# Mutational analysis of a nanobody designed against Mini-ribonuclease 3

The target is Mini-ribonuclease 3 from Bacillota.

Target sequence: MNESGNVLAFIGDAVLSLQVREYLVSKGVSQLSRLQQQSTRFVSASAQAEFMVSLIESDLLNETEVNVYKRGRNAKSKSVAKNADVITYRIATGFEALWGYLYLEGHHKRLDQLWSEFIKKVESQ

Starting nanobody sequence: QVQLQESGGGLVQAGGSLRLSCTASGRSIRSLMIGWFRQAPGKEREFVATVVVLLDVTDYADSVKGRFTISRDNAKNTVYLQMNSLKPEDTAVYYCAAQSIRQPLSRRNFVYWGQGTQVTVSS

Predicted starting complex, target first:
Amino acid sequence: MNESGNVLAFIGDAVLSLQVREYLVSKGVSQLSRLQQQSTRFVSASAQAEFMVSLIESDLLNETEVNVYKRGRNAKSKSVAKNADVITYRIATGFEALWGYLYLEGHHKRLDQLWSEFIKKVESQ
Amino acid sequence: QVQLQESGGGLVQAGGSLRLSCTASGRSIRSLMIGWFRQAPGKEREFVATVVVLLDVTDYADSVKGRFTISRDNAKNTVYLQMNSLKPEDTAVYYCAAQSIRQPLSRRNFVYWGQGTQVTVSS
């Protein structure tokens, strides 16, 4: 896959959002305001960055996956919201690029494995 | 729990260079986000540069981009700030600061601070 880090992150953002929405609905959350409120715990730049720290620290990613993360991390920012730190935003974009890569390349078992670890981390607080 | 010690400050002429060191003890710099801040007389302390060592991610204040560079030596548990093309406006006390990478990464979450080192740039 030769897509840019920004294109990969664009896809990864959608994939992660769908996974999170499906997860919350499966847990019985039915009100839209609660769905939106609870989804922030998972899709925020902070949550994504914290998960990337754990993945790298635990040496859970292979060389290709680390390189895809770096492509997203190094991608040029379109804009930075004032409530997000630049560092956190870059790490989160790297995470989303990894997610988009795994989805587009059909690495569904790997994506499911990392999804399970992601949920475990966020739910443990 | 984490102690930070700055060194390398001093007097330098405009256009010159200086390298500041921040040595951590108590924890590995790989578990830290390390930042440099500065405070000139009568002014608020301002952000200069930061690095998340484990993830090799850096950021710089606009006023120092292209002139200042962060590097590190993991074996010495030390982060460096290379300051080139120094201007009188860079005169300040420079502080090293740190936060754990196990907390939300933010310029506002630095909780460990060094005592500071004076940098004076003469014209």
């Amino acid at each position: 896959m030769n897509e840019s880090g920004n294109v990969l992150a664009f896809i990864g953002d959608a994939v992660l959002s769908l996974q999170v929405r499906e997860y919350l609905v499966s847990k019985g959350v039915s009100q839209l305001s609660r769905l939106q409120q609870q989804s922030t715990r998972f899709v925020s730049a902070s949550a994504q960055a914290e998960f990337m720290v754990s993945l790298i620290e635990s040496d859970l990613l292979n060389e290709t996956e680390v390189n895809v993360y770096k492509r997203g991390r190094n991608a040029k920012s379109k804009s930075v919201a004032k409530n997000a730190d630049v560092i956190t935003y870059r790490i989160a974009t790297g995470f989303e690029a990894l997610w988009g890569y795994l989805y587009l390349e059909g690495h569904h078992k790997r994506l499911d494995q990392l999804w399970s670890e992601f949920i475990k981390k966020v739910e443990s607080q | 729990q984490v102690q930070l010690q700055e060194s390398g400050g001093g007097l330098v002429q405009a256009g010159g260079s200086l390298r500041l060191s921040c040595t951590a003890s108590g924890r590995s710099i790989r578990s830290l986000m390390i930042g440099w801040f500065r405070q000139a007389p009568g002014k608020e302390r301002e952000f200069v540069a930061t690095v998340v060592v484990l993830l090799d991610v850096t950021d710089y204040a606009d006023s120092v981009k292209g002139r200042f560079t962060i590097s590190r030596d993991n074996a010495k548990n030390t982060v460096y700030l290379q300051m080139n093309s120094l201007k009188p406006e860079d005169t300040a006390v420079y502080y090293c600061a740190a936060q754990s990478i196990r907390q939300p990464l933010s310029r506002r979450n630095f909780v460990y601070w060094g005592q500071g080192t004076q940098v004076t740039v003469s014209s």

All structures and changes in binding described here are computational predictions, not laboratory measurements.

## The three CDR loops

The first trial introduces R30S into the starting nanobody, which serves as the reference, the best design so far. R30 lies in CDR1 and has no lasting contact with the target. Predicted binding is essentially unchanged, and the mutation is not retained. Serine finds no partner either, which suggests that the length and charge of arginine contribute little here.

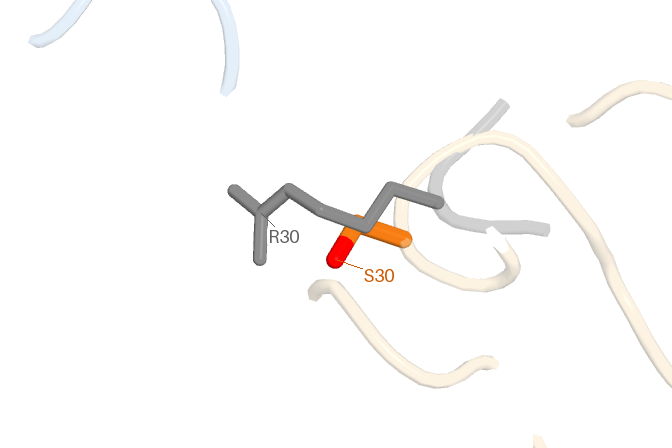
R30S, with no target residue near enough to draw; close-ups show the old side chain in gray, the new in orange and target residues in blue. Only one of the repeated predictions is pictured each time, with dashes for its possible hydrogen bonds; only those that persist from model to model count as bonds in the text.

I101H replaces a CDR3 isoleucine that rests against target V53. The variant ranks level with the reference and is set aside. Histidine keeps the V53 contact and also touches and hydrogen-bonds to target E57, while nanobody S106 gains a hydrogen bond to target D85. These bonds may only repay the cost of removing water from polar groups.

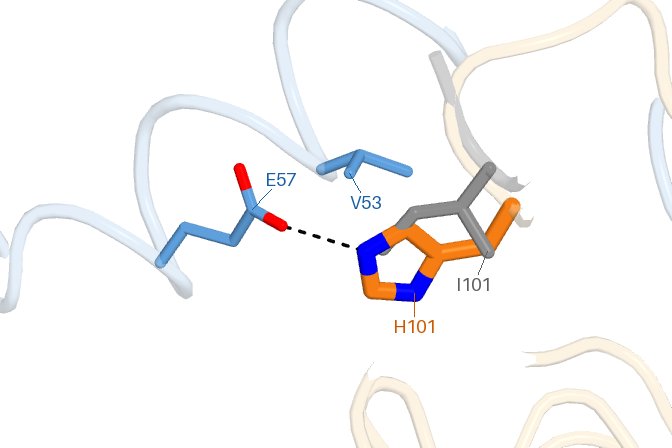
I101H with target V53 and E57.

In CDR2, L55I alters a leucine that lies against target V53, I56 and I91 and hydrogen-bonds through its backbone to target R73. The mutation is predicted to weaken binding and is discarded. Isoleucine loses V53 but preserves the other contacts. Since the two residues are isomers, the loss probably reflects how their shapes fit this hydrophobic patch.

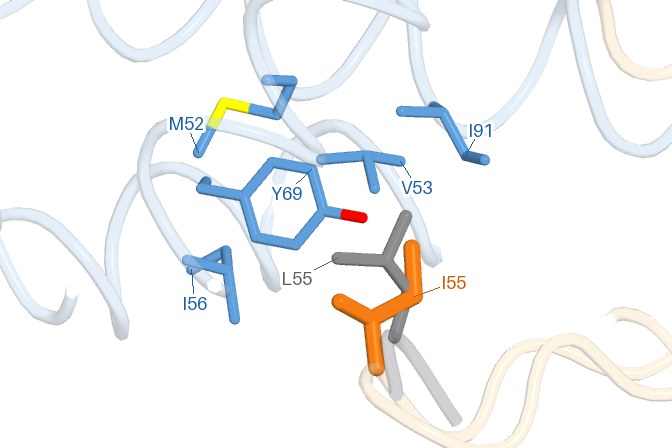
L55I with target M52, V53, I56, Y69 and I91.

S106P places proline in CDR3, where serine makes no persistent contact with the target. There is no clear predicted gain or loss, so the reference stands. Proline meets target T88, and nanobody R108 forms a salt bridge with target D85, but neither addition brings an evident benefit.

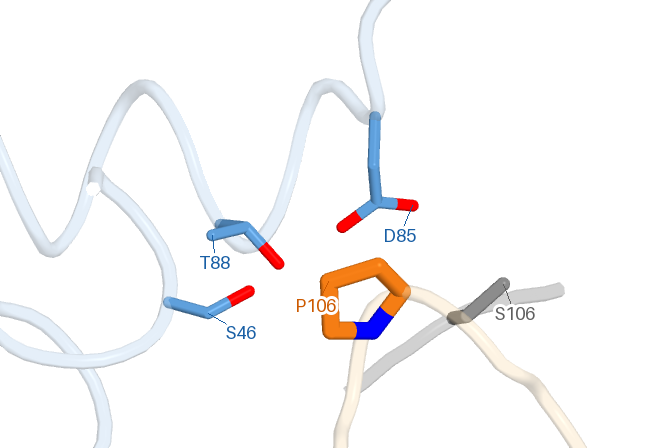
S106P with target S46, D85 and T88.

L55V/P104K shortens the leucine facing target V53, I56 and I91 and replaces a CDR3 proline that grazes target S46 and E50. Predicted affinity stays about the same, and neither mutation is kept. Valine retains the partners of leucine, and lysine remains as peripheral as proline. Valine branches next to the backbone just as isoleucine does, so branching alone is unlikely to explain the L55I result.

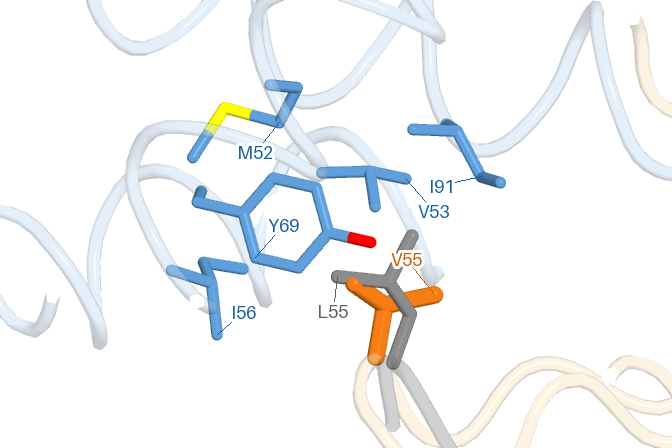
L55V with target M52, V53, I56, Y69 and I91.

T58Y enlarges a CDR2 residue whose backbone hydrogen-bonds to target R90. The variant ranks alongside the reference and is not adopted. Tyrosine makes the same bond and its ring adds no contact, consistent with an interaction that belongs to the main chain.

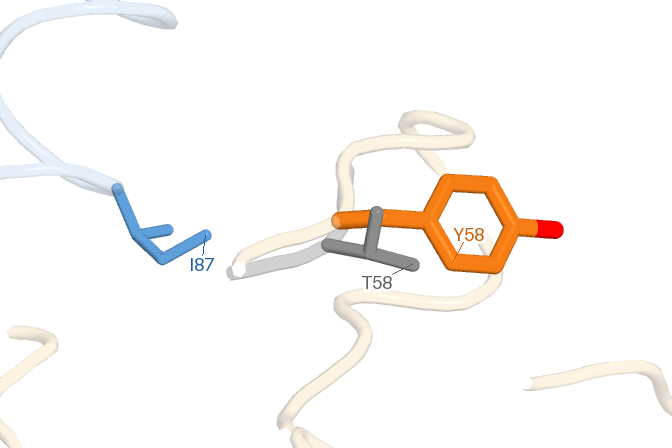
T58Y with target I87.

L55A reduces the side chain that meets target V53, I56 and I91 to a methyl group. Predicted binding hardly changes, and leucine stays. Alanine gives up V53 and I56 but still touches I91, and its backbone bonds to target Y69 as well as R73, which may compensate. Losing V53 is therefore not a sufficient explanation for L55I either.

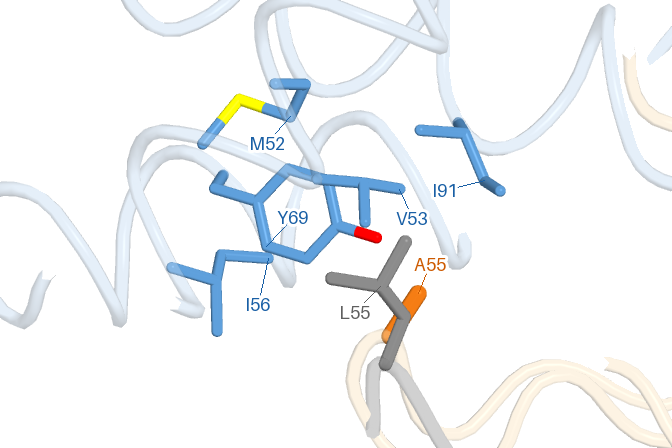
L55A with target M52, V53, I56, Y69 and I91.

S106I puts a hydrophobic side chain in place of the unengaged CDR3 serine. The trial is neutral in the prediction and leaves the reference in place. Isoleucine only brushes target D85, a charged residue that presumably offers it little.

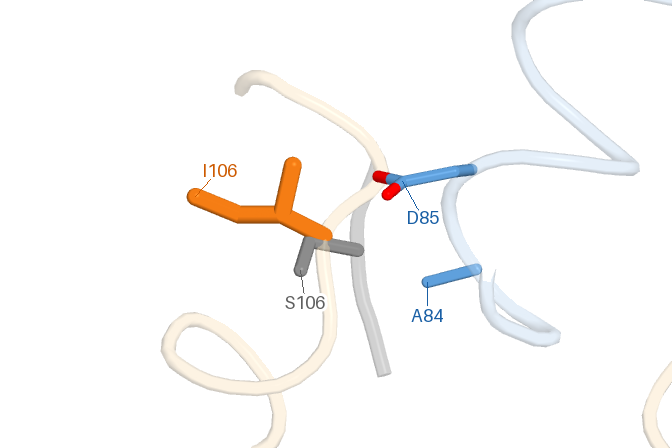
S106I with target A84 and D85.

## Polar positions in CDR2 and CDR3

D56W/R107Y exchanges two charged nanobody residues for aromatic ones. D56 in CDR2 lightly touches target R73, whereas R107 in CDR3 has no regular partner. The pair ranks about equal to the reference and is not carried forward. The backbone of W56 hydrogen-bonds to R73, and Y107 settles against target I87. The two effects could be small or could cancel.

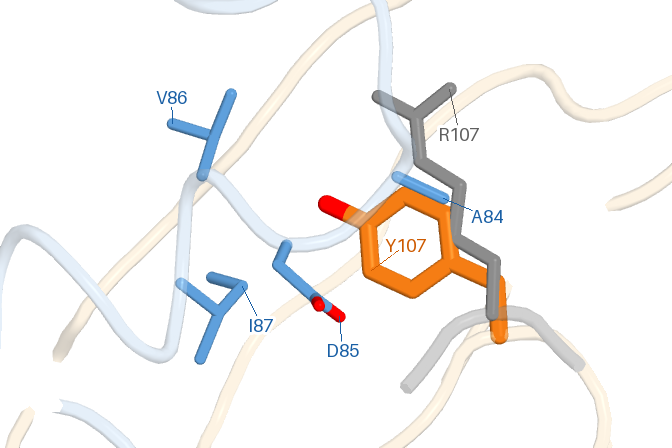
R107Y with target A84, D85, V86 and I87.

D56Q/L105R neutralizes the same aspartate near target R73 and replaces a CDR3 leucine whose backbone bonds to target T88. The result is a predicted loss, and both mutations are dropped. Q56 makes a backbone hydrogen bond to R73, while R105 trades the T88 bond for a salt bridge with target E50. Arginine may be poorly suited to the neighborhood of target I87 and I91, but the trial does not separate the two mutations.

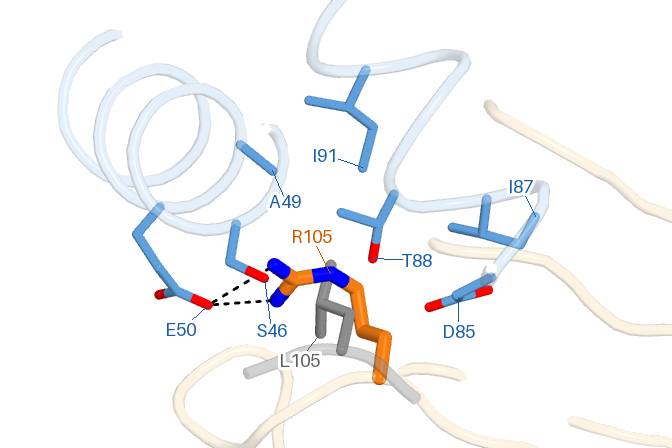
L105R with target S46, A49, E50, D85, I87, T88 and I91.

Q99K adds a positive charge early in CDR3, where glutamine has no stable contact with the target. It is predicted to strengthen binding, and the variant becomes the reference. Lysine does not engage the target either, and nanobody M33 loses its contact with target I87. The contacts do not explain the gain, although an indirect effect on loop shape or overall charge is possible.

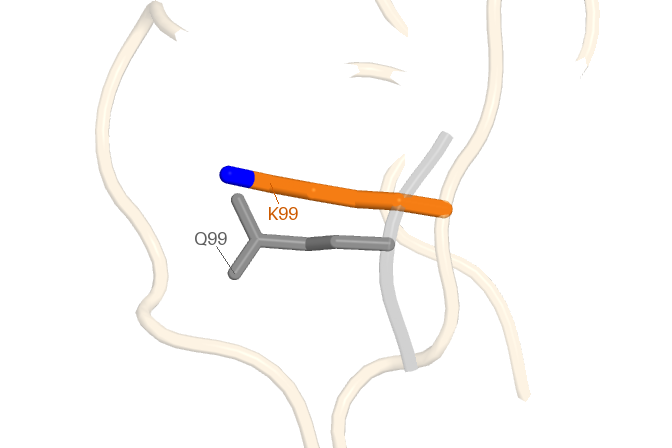
Q99K, with no target residue near enough to draw.

D56K reverses the charge of the CDR2 aspartate, which in the new reference forms both a salt bridge and a backbone hydrogen bond with target R73. Predicted affinity is lower, so aspartate is retained. Lysine loses both interactions and sits close to target K70. The likely cause is that repulsion replaces attraction at a basic part of the target.

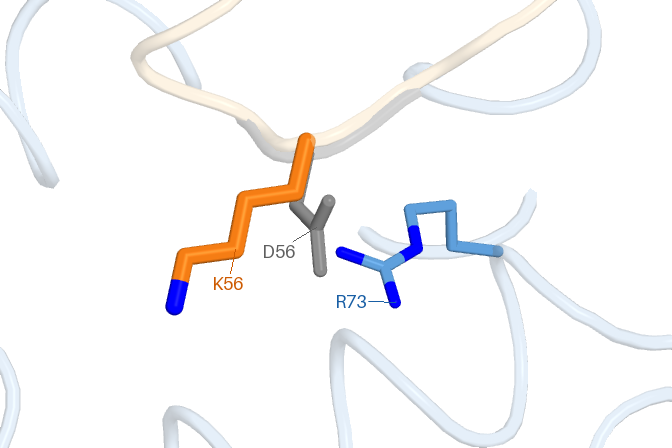
D56K with target R73.

## Side chains facing the target helices

L55R/V57A changes two hydrophobic CDR2 residues. In the current reference, L55 contacts target M52, V53, Y69 and I91, with backbone bonds to Y69 and R73, and V57 lies against target R73, I87, R90 and I91. The predicted loss is large, and the variant is rejected. It cannot be placed reliably on the target, so its contacts are unknown. Burying a charge while removing neighboring nonpolar bulk could plausibly disrupt the interface, though neither mutation can be blamed individually.

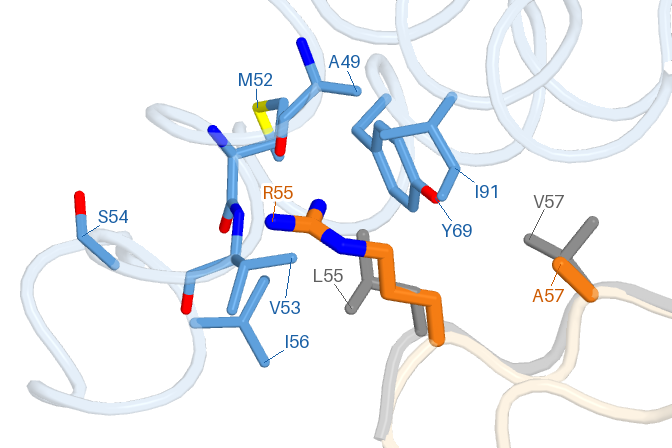
L55R/V57A laid onto the pose of the reference, with target A49, M52, V53, S54, I56, Y69 and I91.

Q103G removes a CDR3 side chain that has no consistent partner on the target. The ranking is much the same, and the reference is unchanged. Glycine comes marginally into contact with target E50, and nanobody R102 no longer sits near the like charge of target K121. Any relief from repulsion appears small, or may be offset by greater loop flexibility.

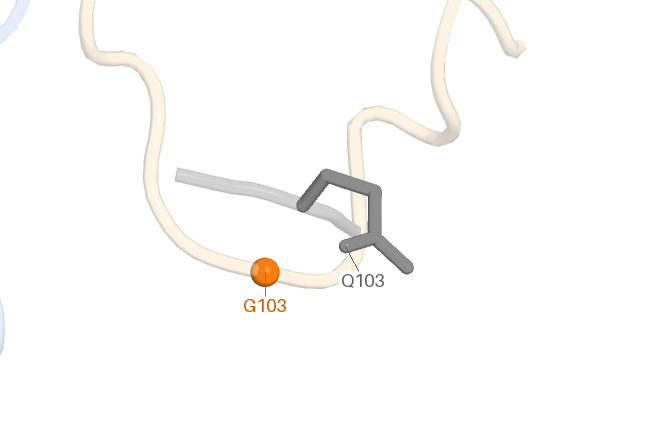
Q103G, with no target residue near enough to draw.

D56S/R102L replaces two residues that form salt bridges: D56 with target R73, and R102 in CDR3, which lies near target K121, with target E57. The variant ranks far lower and is discarded. Serine and leucine keep only glancing contacts with R73 and E57, respectively. Together with D56K, this suggests that complementary charges matter, although the share due to R102L is not isolated.

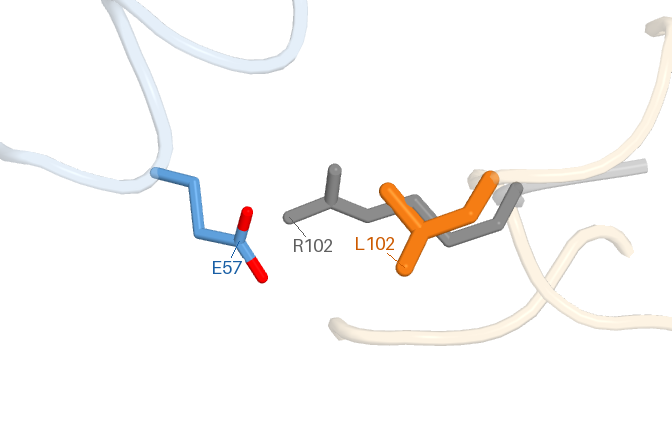
R102L with target E57.

L55M substitutes a longer, unbranched side chain for the leucine among target M52, V53, Y69 and I91. Predicted affinity is higher, and L55M joins Q99K in the reference. Methionine keeps these neighbors and also reaches target I56, while the backbone bond to R73 persists and that to Y69 is lost. Its flexibility probably lets it follow the patch more closely. Given the earlier tolerance of alanine and the loss with isoleucine, fit seems more important than size.

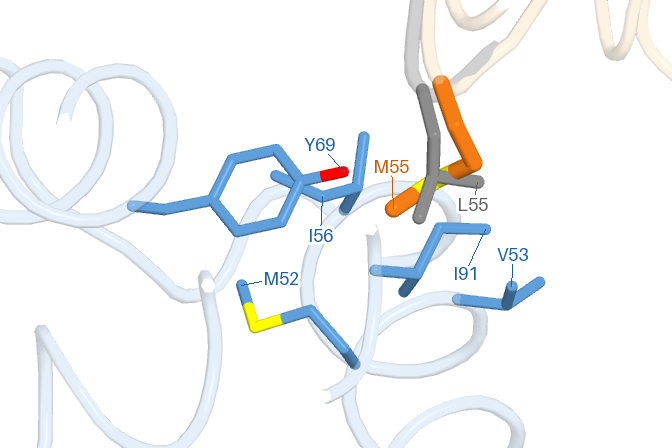
L55M with target M52, V53, I56, Y69 and I91.

## The periphery of the interface

T58D/Q103G combines an acidic residue at the CDR2 position whose backbone bonds to target R90 with removal of the unengaged CDR3 glutamine. The pair gives a predicted gain, and both mutations enter the reference. D58 preserves the backbone bond, and G103 just reaches target E50. Q103G alone is neutral on the previous reference, which points toward T58D or the combination. Attraction between aspartate and R90 is plausible, but no salt bridge is seen and T58D is not tested alone.

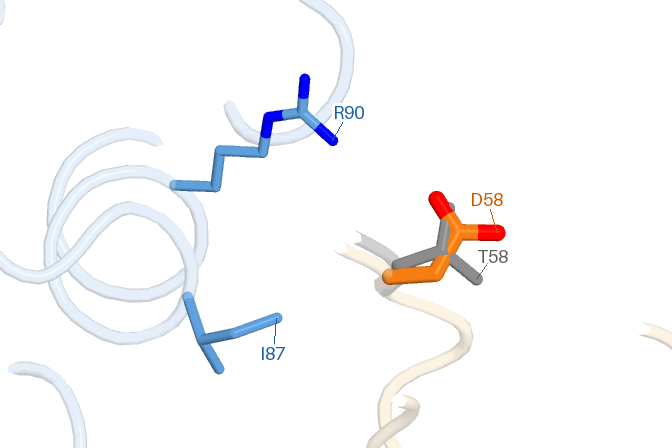
T58D with target I87 and R90.

S28T adds a methyl group to a CDR1 serine that makes no sustained contact with the target. Predicted binding is comparable to that of the reference, and serine is kept. Threonine is equally unengaged, suggesting, as R30S does, that this stretch of CDR1 lies outside the interface.

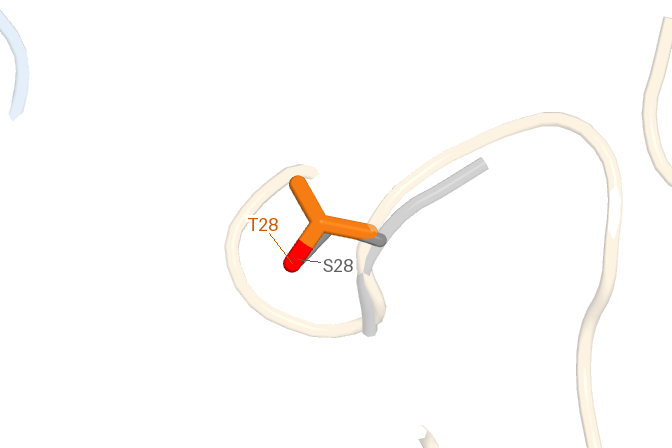
S28T, with no target residue near enough to draw.

## The interface as a whole

The best design overall carries L55M/T58D/Q99K/Q103G. It ranks far higher than the starting nanobody, and its interface is predicted with confidence.

Final nanobody sequence: QVQLQESGGGLVQAGGSLRLSCTASGRSIRSLMIGWFRQAPGKEREFVATVVVLMDVDDYADSVKGRFTISRDNAKNTVYLQMNSLKPEDTAVYYCAAKSIRGPLSRRNFVYWGQGTQVTVSS

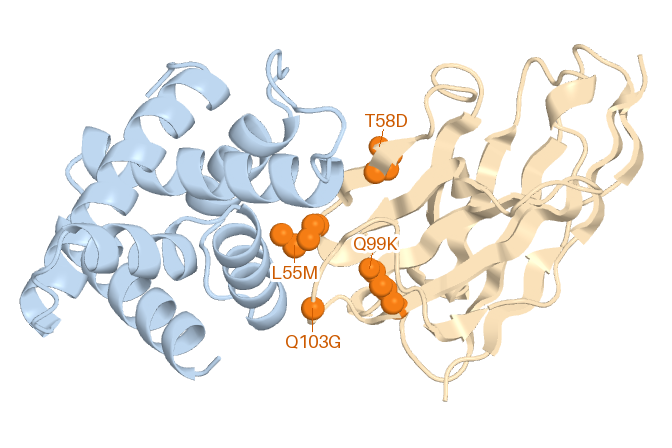
The final complex, with the target in pale blue, the nanobody in pale orange and the side chains that differ from the start as orange spheres.

The predictions favor a binder that covers the hydrophobic surface of the target helices, chiefly with CDR2. Nanobody position 55 does best with a flexible nonpolar side chain, methionine among those tried, against target M52, V53, I56, Y69 and I91. Beside it, the aliphatic L54 meets target I56 and E57, and V57 meets target I87, R90 and I91. Nanobody T50, D59 and L105 also gather around target I87, I101 covers target V53, and the backbone of S106 bonds to target D85. Positions 50, 54 and 59 are never varied, so their preferences remain open.

Around this surface, the predictions favor complementary charge: aspartate at nanobody position 56, near target K70 and R73, and arginine at 102, opposite target E57. Of their salt bridges, only that of R102 is evident in the final model. Lysine at 99 is favored for reasons the contacts do not reveal, as is aspartate at 58, beside target R90, when paired with glycine at 103.

The changes to avoid are isoleucine at 55, a positive charge at 56, and the combinations D56Q/L105R and, above all, L55R/V57A and D56S/R102L. Extra contacts from positions 101, 106 and 107, like the mutations tried in CDR1, leave predicted affinity about where it is.